# Nanobody replacements against a ChrR-like cupin

A histidine in a surface loop is the landmark of this site, with several CDR3 residues of the starting nanobody gathered around it. It belongs to the target, a ChrR-like cupin domain-containing protein from Mycobacteriaceae. All structures and binding effects here are predictions rather than measurements, and they may be mistaken.

Target: MAKFVTTQDQRWASAYLAGFNVEECRLWDKGNLFAGIFKLPKGFVFPHHSHRSWVQIFVLDGQIRVDLDGHEPKSISAGGYYFVEPGDPHVETVEEDLTAFVTTAENREALNEAFI

Starting nanobody: QVQLVESGGGLVQAGGSLRLSCAASGRTGNTIAMGWFRQAPGKERESVAAISWELGVAHYADSVKGRFTISRDNSKNTVYLQMNSLKPEDTAVYYCAAYVYDYARGGKIYSYWGQGTQVTVSS

Folding the sequences together gives this model.
């Protein structure tokens, strides 16, 4: 069965991410994929961490700075995208109130952070 | 290298206050953020509060919002955690962490951790 989520169908709830509560709209959470939208306030910091699975991040609004090992820091704004491999250490800092579409393999728990 | 030194822990009665300090020394020039974590006996280490260095904006775990305040003194490379209205469930070892970017050879992020300071809240 197809699934449709218009902007009016979005359901926002508090969720735990990076040790803190954020606004999350779950779009899909099955054993092969998680997809959701997150809203994060300016100044929010993801401590130095990695994930057990790949993570894709598409910025819908706002701006986020990404610090990845082996790369110069990048600031990603609306329309921008970044991807992290399993086990890649990084730090993110929200520079402008962020709305981001996030996907990862497996399920929502694959986003859980292994803090370094 | 960066060294973090925590202080200000101790024993306090429920409803009381403590102020933790974490002084950073060494190569701190590219600090991304600093924060506080805690670990109670038999539990996983959890985030308590963090502050972005450039922006100076703090954020908090729900369990401490309205009771704890993280702040920084840029001139001393020091962060503080003011803990008010303490509860027995706040009993834990509190750790300071700093995330520092090193531009050398394509860049690398380093995590630095203090040795921890015990906070015990008696009922």

Numbering runs sequentially along each chain, without an antibody scheme. Each candidate carries one or two nanobody replacements and is compared with the parent sequence, meaning the best design up to that point.

## 1. I32K

I32K in CDR1 is predicted to be very harmful. Ile32 rests against target Asp67 and Val91, while the lysine candidate has no reliable binding pose. A positive charge near an aspartate looks attractive, but a long, flexible lysine probably makes a poor substitute for isoleucine's compact hydrocarbon surface.

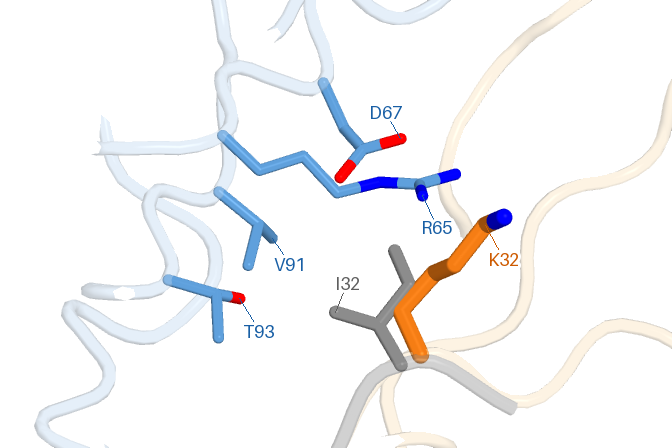
I32K near target Arg65, Asp67, Val91 and Thr93, with the old side chain gray, the new one orange and the target's residues blue. Only one of the repeated predictions is pictured each time, with dashes for its possible hydrogen bonds; the text counts only contacts that most of the models share.

## 2. H59K and Y110L

H59K in CDR2 with Y110L in CDR3 underperforms badly in silico, and no trustworthy complex emerges. His59 lies against target Phe20, Phe44 and Val45 and hydrogen-bonds to the Val45 backbone, whereas Tyr110 only grazes target His48. Losing the histidine ring is the more obvious suspect, though the two effects cannot be separated.

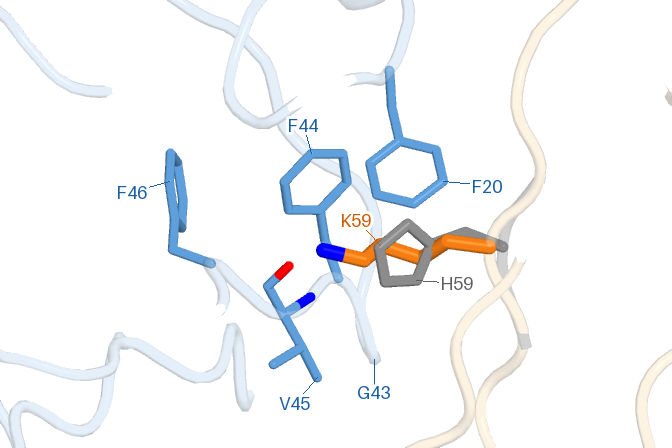
H59K, laid onto the parent's pose, with target Phe20, Phe44 and Val45.

## 3. Y99T

Y99T in CDR3 is predicted to impair binding. The tyrosine spans target Pro47, His48 and Val91, but threonine keeps only Val91. Aromatic rings pack well against proline and histidine, and the shorter side chain apparently cannot reach them.

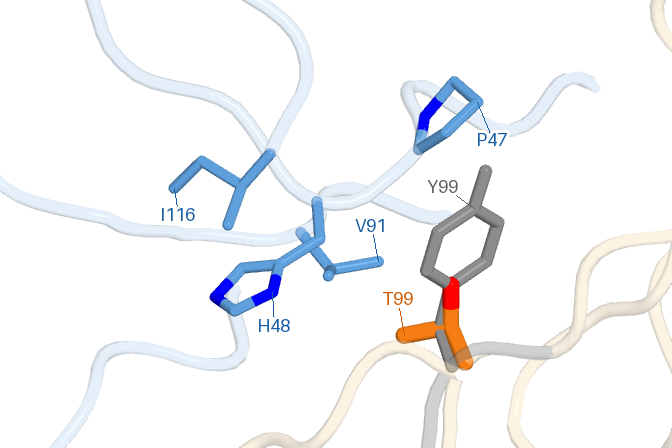
Y99T with target Pro47, His48 and Val91.

## 4. L55G and G106N

The candidate combining L55G in CDR2 and G106N in CDR3 underperforms in silico. Leu55 leans on target Lys42, and glycine has no lasting contact there. Position 106 merely brushes target Gly70 before and after. Lost packing could explain the decline, but so could altered loop shape, since both replacements involve flexible glycine.

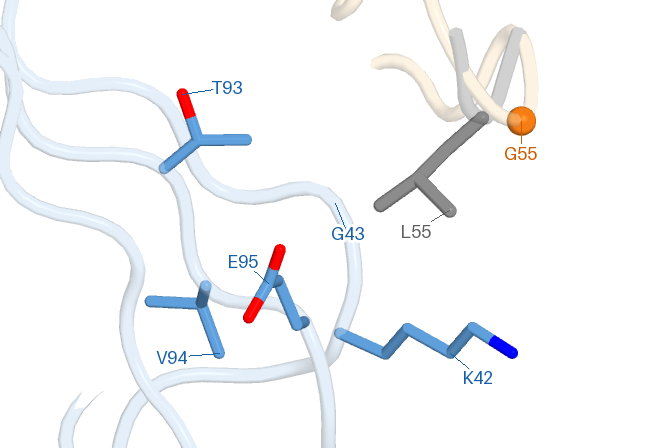
L55G with target Lys42, Gly43 and Glu95.

## 5. I32Y and Y101M

Pairing I32Y with Y101M in CDR3 is predicted to impair binding severely, leaving the pose uncertain. The first puts a bulky ring where isoleucine meets target Asp67 and Val91. The second removes a tyrosine that touches target Pro73 and hydrogen-bonds to the backbone of target His71, a bond methionine is poorly equipped to make. Either could be responsible.

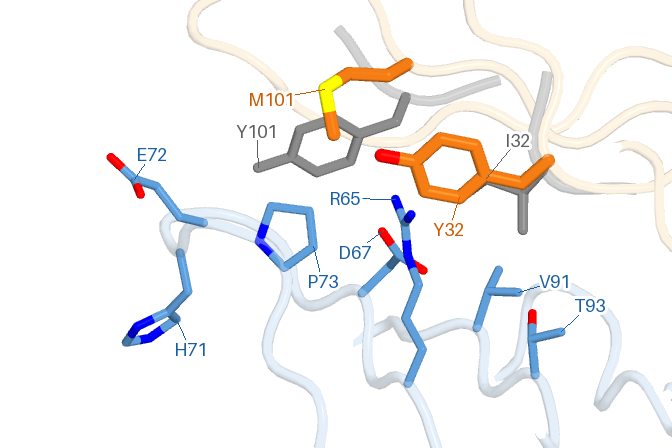
I32Y and Y101M, laid onto the parent's pose, with target Asp67, His71, Pro73 and Val91.

## 6. Y103F and I109Y

Two CDR3 replacements, Y103F and I109Y, are together predicted to be very harmful. The model cannot place this candidate with confidence. Tyr103 touches target Pro73 and loses only its hydroxyl. Ile109 nestles among target His48, Asp67, Leu68, His90 and Val91, with a backbone hydrogen bond to Asp69. Crowding by a tyrosine there is plausible, though not isolated.

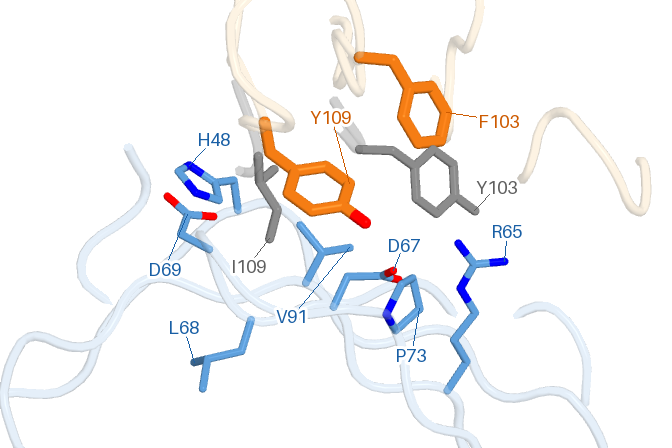
I109Y and Y103F with target His48, Asp67, Leu68, Pro73 and Val91.

## 7. S111R

S111R in CDR3 underperforms by a wide margin in silico. The small serine hydrogen-bonds to target His48 and to the backbone of target Ile116, which it also touches. Arginine yields no dependable pose, suggesting that its length, its positive charge or both are unsuitable here.

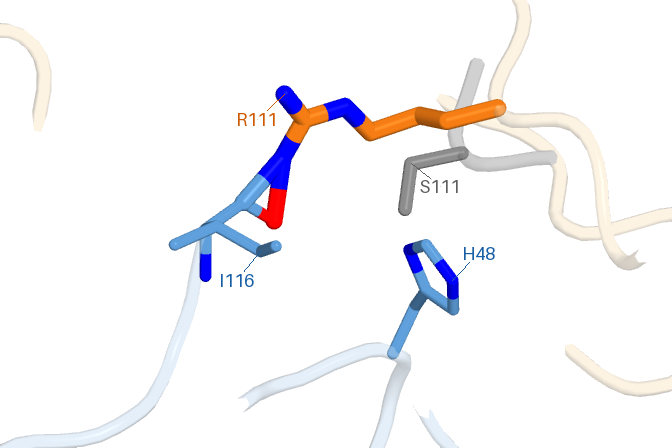
S111R with target His48 and Ile116.

## 8. H59M

On its own, H59M is predicted to impair binding greatly. Methionine still meets target Phe20 and Phe44, but both the packing and the hydrogen bond to Val45 disappear. The nanobody shifts: its Ala50 reaches target Phe20, while Ile32 leaves target Asp67 and Tyr101 leaves target His71 and Pro73. Histidine's rigid, polar ring seems to position the binder in a way that hydrophobic contact alone does not.

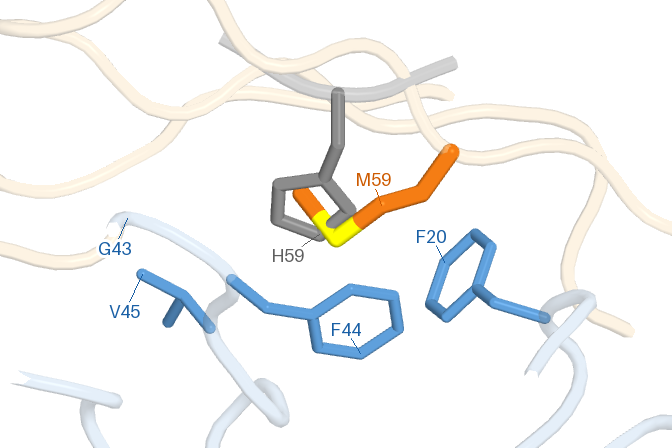
H59M with target Phe20, Phe44 and Val45.

## 9. S52I and S111D

S52I in CDR2 together with S111D is predicted to be helpful, and this candidate becomes the parent sequence. Ser52 only skims target Gly43, Val45 and Thr93, while the larger isoleucine settles against Gly43 and Thr93. Asp111 keeps the hydrogen bond to target His48, as suits a short acceptor, and now packs against that residue, but gives up Ile116.

Elsewhere, nanobody Ala50 gains target Val45, Glu54 forms a salt bridge with target Arg65, and Leu55 trades target Lys42 for Glu95. Framework Phe37 loses target Pro47 and Phe115. With so much rearranged, the credit belongs to the pair.

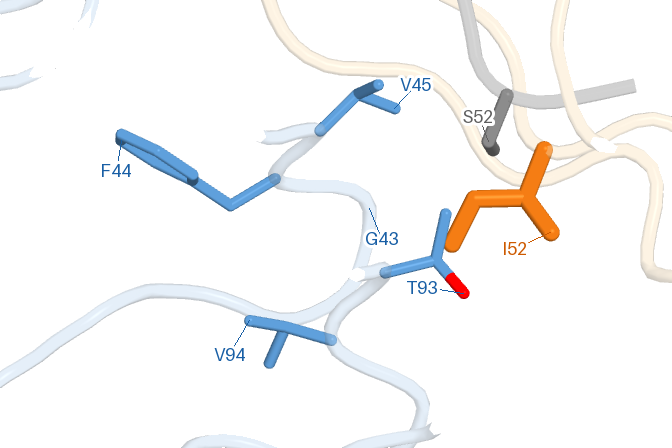
S52I with target Gly43, Val45 and Thr93.

## 10. I52H

I52H is predicted to be highly harmful. Isoleucine's fit against target Gly43 and Thr93 gives way to a complex that cannot be modelled reliably. The spot probably accommodates a branched aliphatic group better than a flat, polar ring.

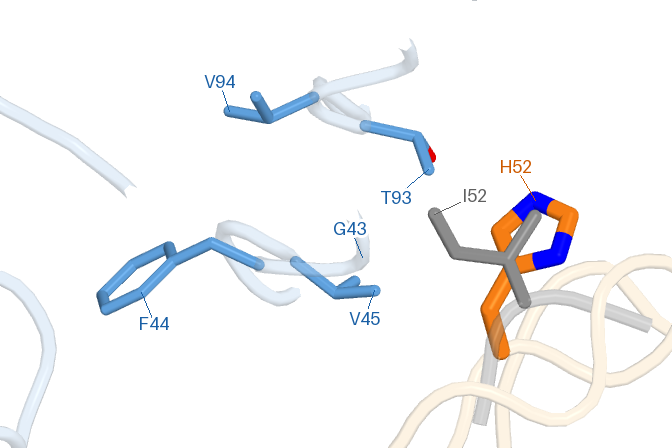
I52H with target Gly43, Val45 and Thr93.

## 11. I32A and I109Y

With I32A and I109Y, the candidate underperforms heavily in silico and has no convincing pose. Both isoleucines touch target Asp67 and Val91, so this shrinks one side chain and enlarges another on the same patch. The changes do not appear to compensate, and I109Y again has a partner that obscures its own effect.

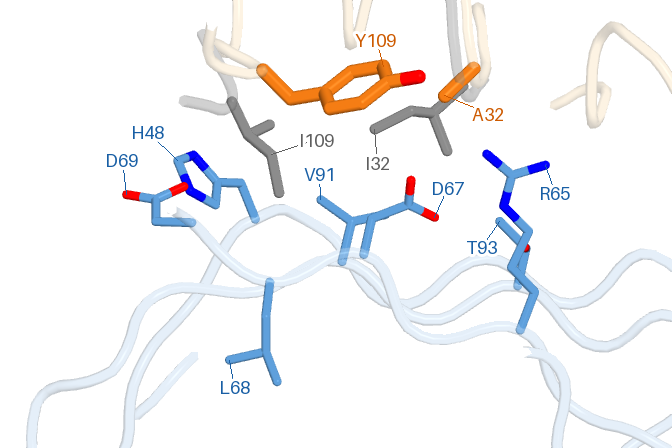
I109Y and I32A, laid onto the parent's pose, with target His48, Asp67, Leu68 and Val91.

## 12. H59N and D111E

Combining H59N and D111E is predicted to impair binding sharply, with no secure placement on the target. In the current parent sequence, His59 covers target Phe20, Pro41, Gly43 and Phe44, and asparagine offers polarity without the ring. Glutamate keeps Asp111's charge, but its extra carbon may misalign the hydrogen bond to target His48. Their shares of the loss are unknown.

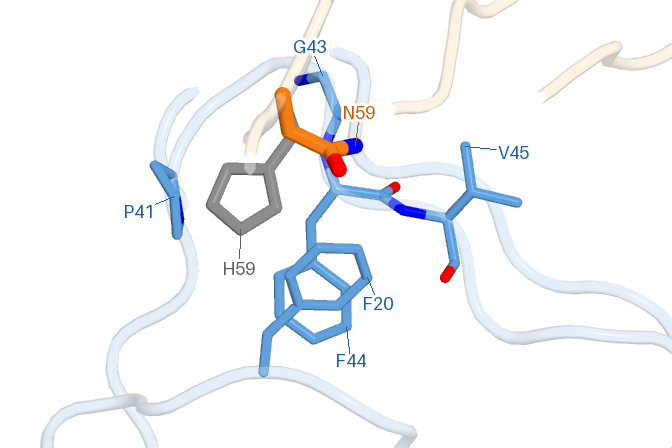
H59N, laid onto the parent's pose, with target Phe20, Pro41, Gly43 and Phe44.

## 13. I32Y

I32Y, this time alone, is predicted to be very harmful. Replacing the isoleucine that meets target Asp67 and Val91 is enough to leave the pose unresolved. Together with the lysine result, this suggests limited room for longer or bulkier side chains.

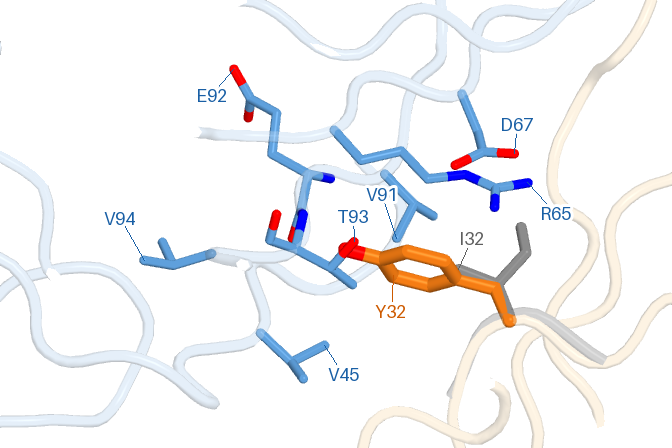
I32Y, laid onto the parent's pose, with target Arg65, Asp67, Val91 and Thr93.

## 14. Y101R

Y101R is predicted to improve binding greatly and is carried into the parent sequence. Tyr101 offers a hydrogen bond to the backbone of target His71. Arginine keeps it, adds another to the backbone of target Leu68, and forms a salt bridge with target Asp67. Nearby, nanobody Ile109 gains packing with target Asp69 while losing Leu68 and His90.

The likely reason for the gain is that arginine's charged tip has several hydrogen-bond donors, so it can engage a carboxylate and backbone carbonyls at once. Placement evidently matters, since lysine at position 32, also beside target Asp67, brings no such benefit.

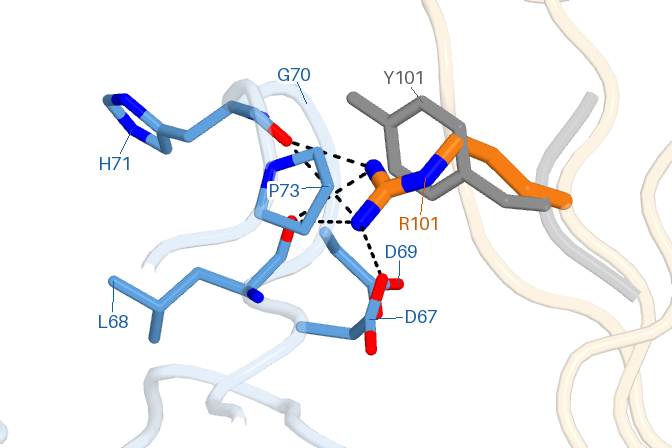
Y101R with target Asp67, Leu68 and His71.

## 15. Y103S

Y103S underperforms drastically in silico, and no credible pose remains. Tyr103 now makes only glancing contact with target Glu72 and Pro73, so the contacts do not explain the loss. The ring may support CDR3's shape, but that is conjecture.

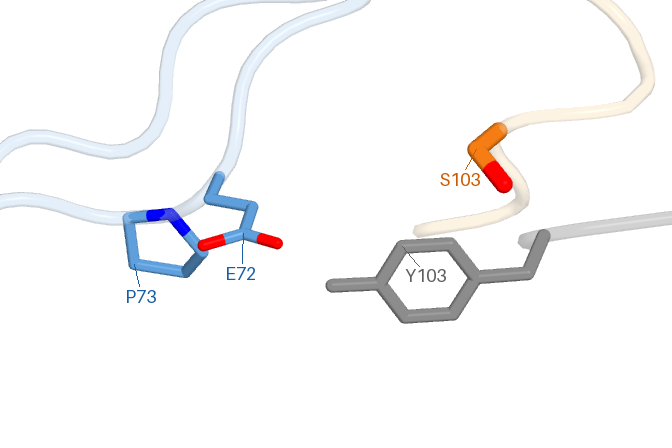
Y103S with target Glu72 and Pro73.

## 16. I52S and Y99F

I52S with Y99F is predicted to be strongly harmful. Back as serine, position 52 loses its packing on target Gly43 and Thr93 and only brushes Val45 and Thr93. Phe99 holds on to target Pro47 and His48 but loses Val91. Nanobody Asp62 regains a contact with target Asn21, which does not make up the difference. Both replacements thin the interface, so neither can be blamed alone.

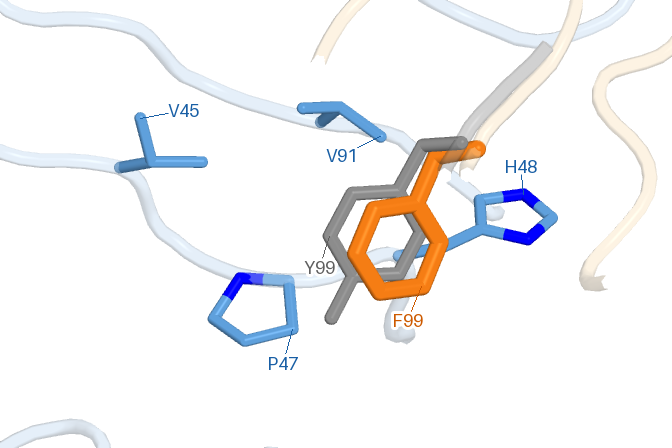
Y99F with target Pro47, His48 and Val91.

## 17. I32V and Y99G

The combination of I32V and Y99G is predicted to impair binding severely and gives no dependable complex. Valine trims one carbon from Ile32, which touches target Asp67. Glycine removes the whole ring that covers target Pro47, His48 and Val91. The Y99T result makes that removal a likely contributor, while valine's own effect stays unknown.

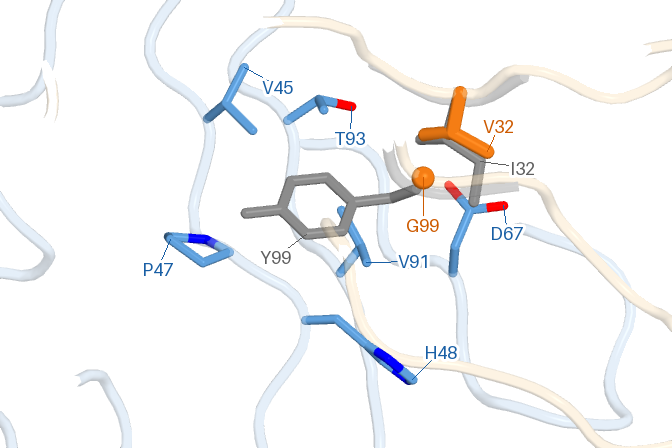
I32V and Y99G, laid onto the parent's pose, with target Pro47, His48, Asp67 and Val91.

## The resulting design

The best design is candidate 14, carrying S52I, Y101R and S111D. It far outperforms the starting nanobody in silico, and its interface is modelled with confidence.

Final nanobody: QVQLVESGGGLVQAGGSLRLSCAASGRTGNTIAMGWFRQAPGKERESVAAIIWELGVAHYADSVKGRFTISRDNSKNTVYLQMNSLKPEDTAVYYCAAYVRDYARGGKIYDYWGQGTQVTVSS

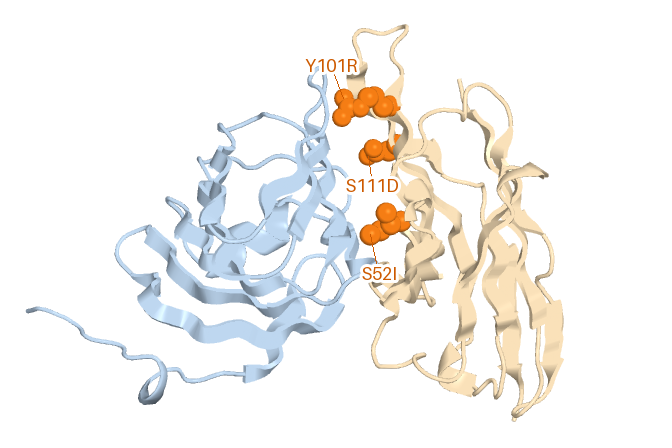
The whole final complex, with the target pale blue, the nanobody pale orange and the side chains that differ from the start shown as orange spheres.

## What this target wants

The predictions favor arginine at binder position 101, reaching target Asp67 and the backbone of Leu68 and His71. This is the clearest gain from a single replacement. They also favor branched hydrophobic Ile52 against target Gly43 and Thr93, alongside short, hydrogen-bonding Asp111 at target His48, although that benefit is established only for the pair.

The modelled interface further rests on Ile32 beside target Asp67, the His59 ring against target Phe20 and Phe44, and the Tyr99 ring across target Pro47, His48 and Val91. Ile109 is worth keeping for its broad contacts, though it is never changed alone, and so is Tyr103, despite how little it touches.

The computed results argue against lysine or tyrosine at binder position 32, histidine at 52, methionine at 59, threonine at 99, serine at 103 and arginine at 111. Overall, they favor preserving close-fitting isoleucines and rings, and adding charge where it can reach a partner without displacing that packing.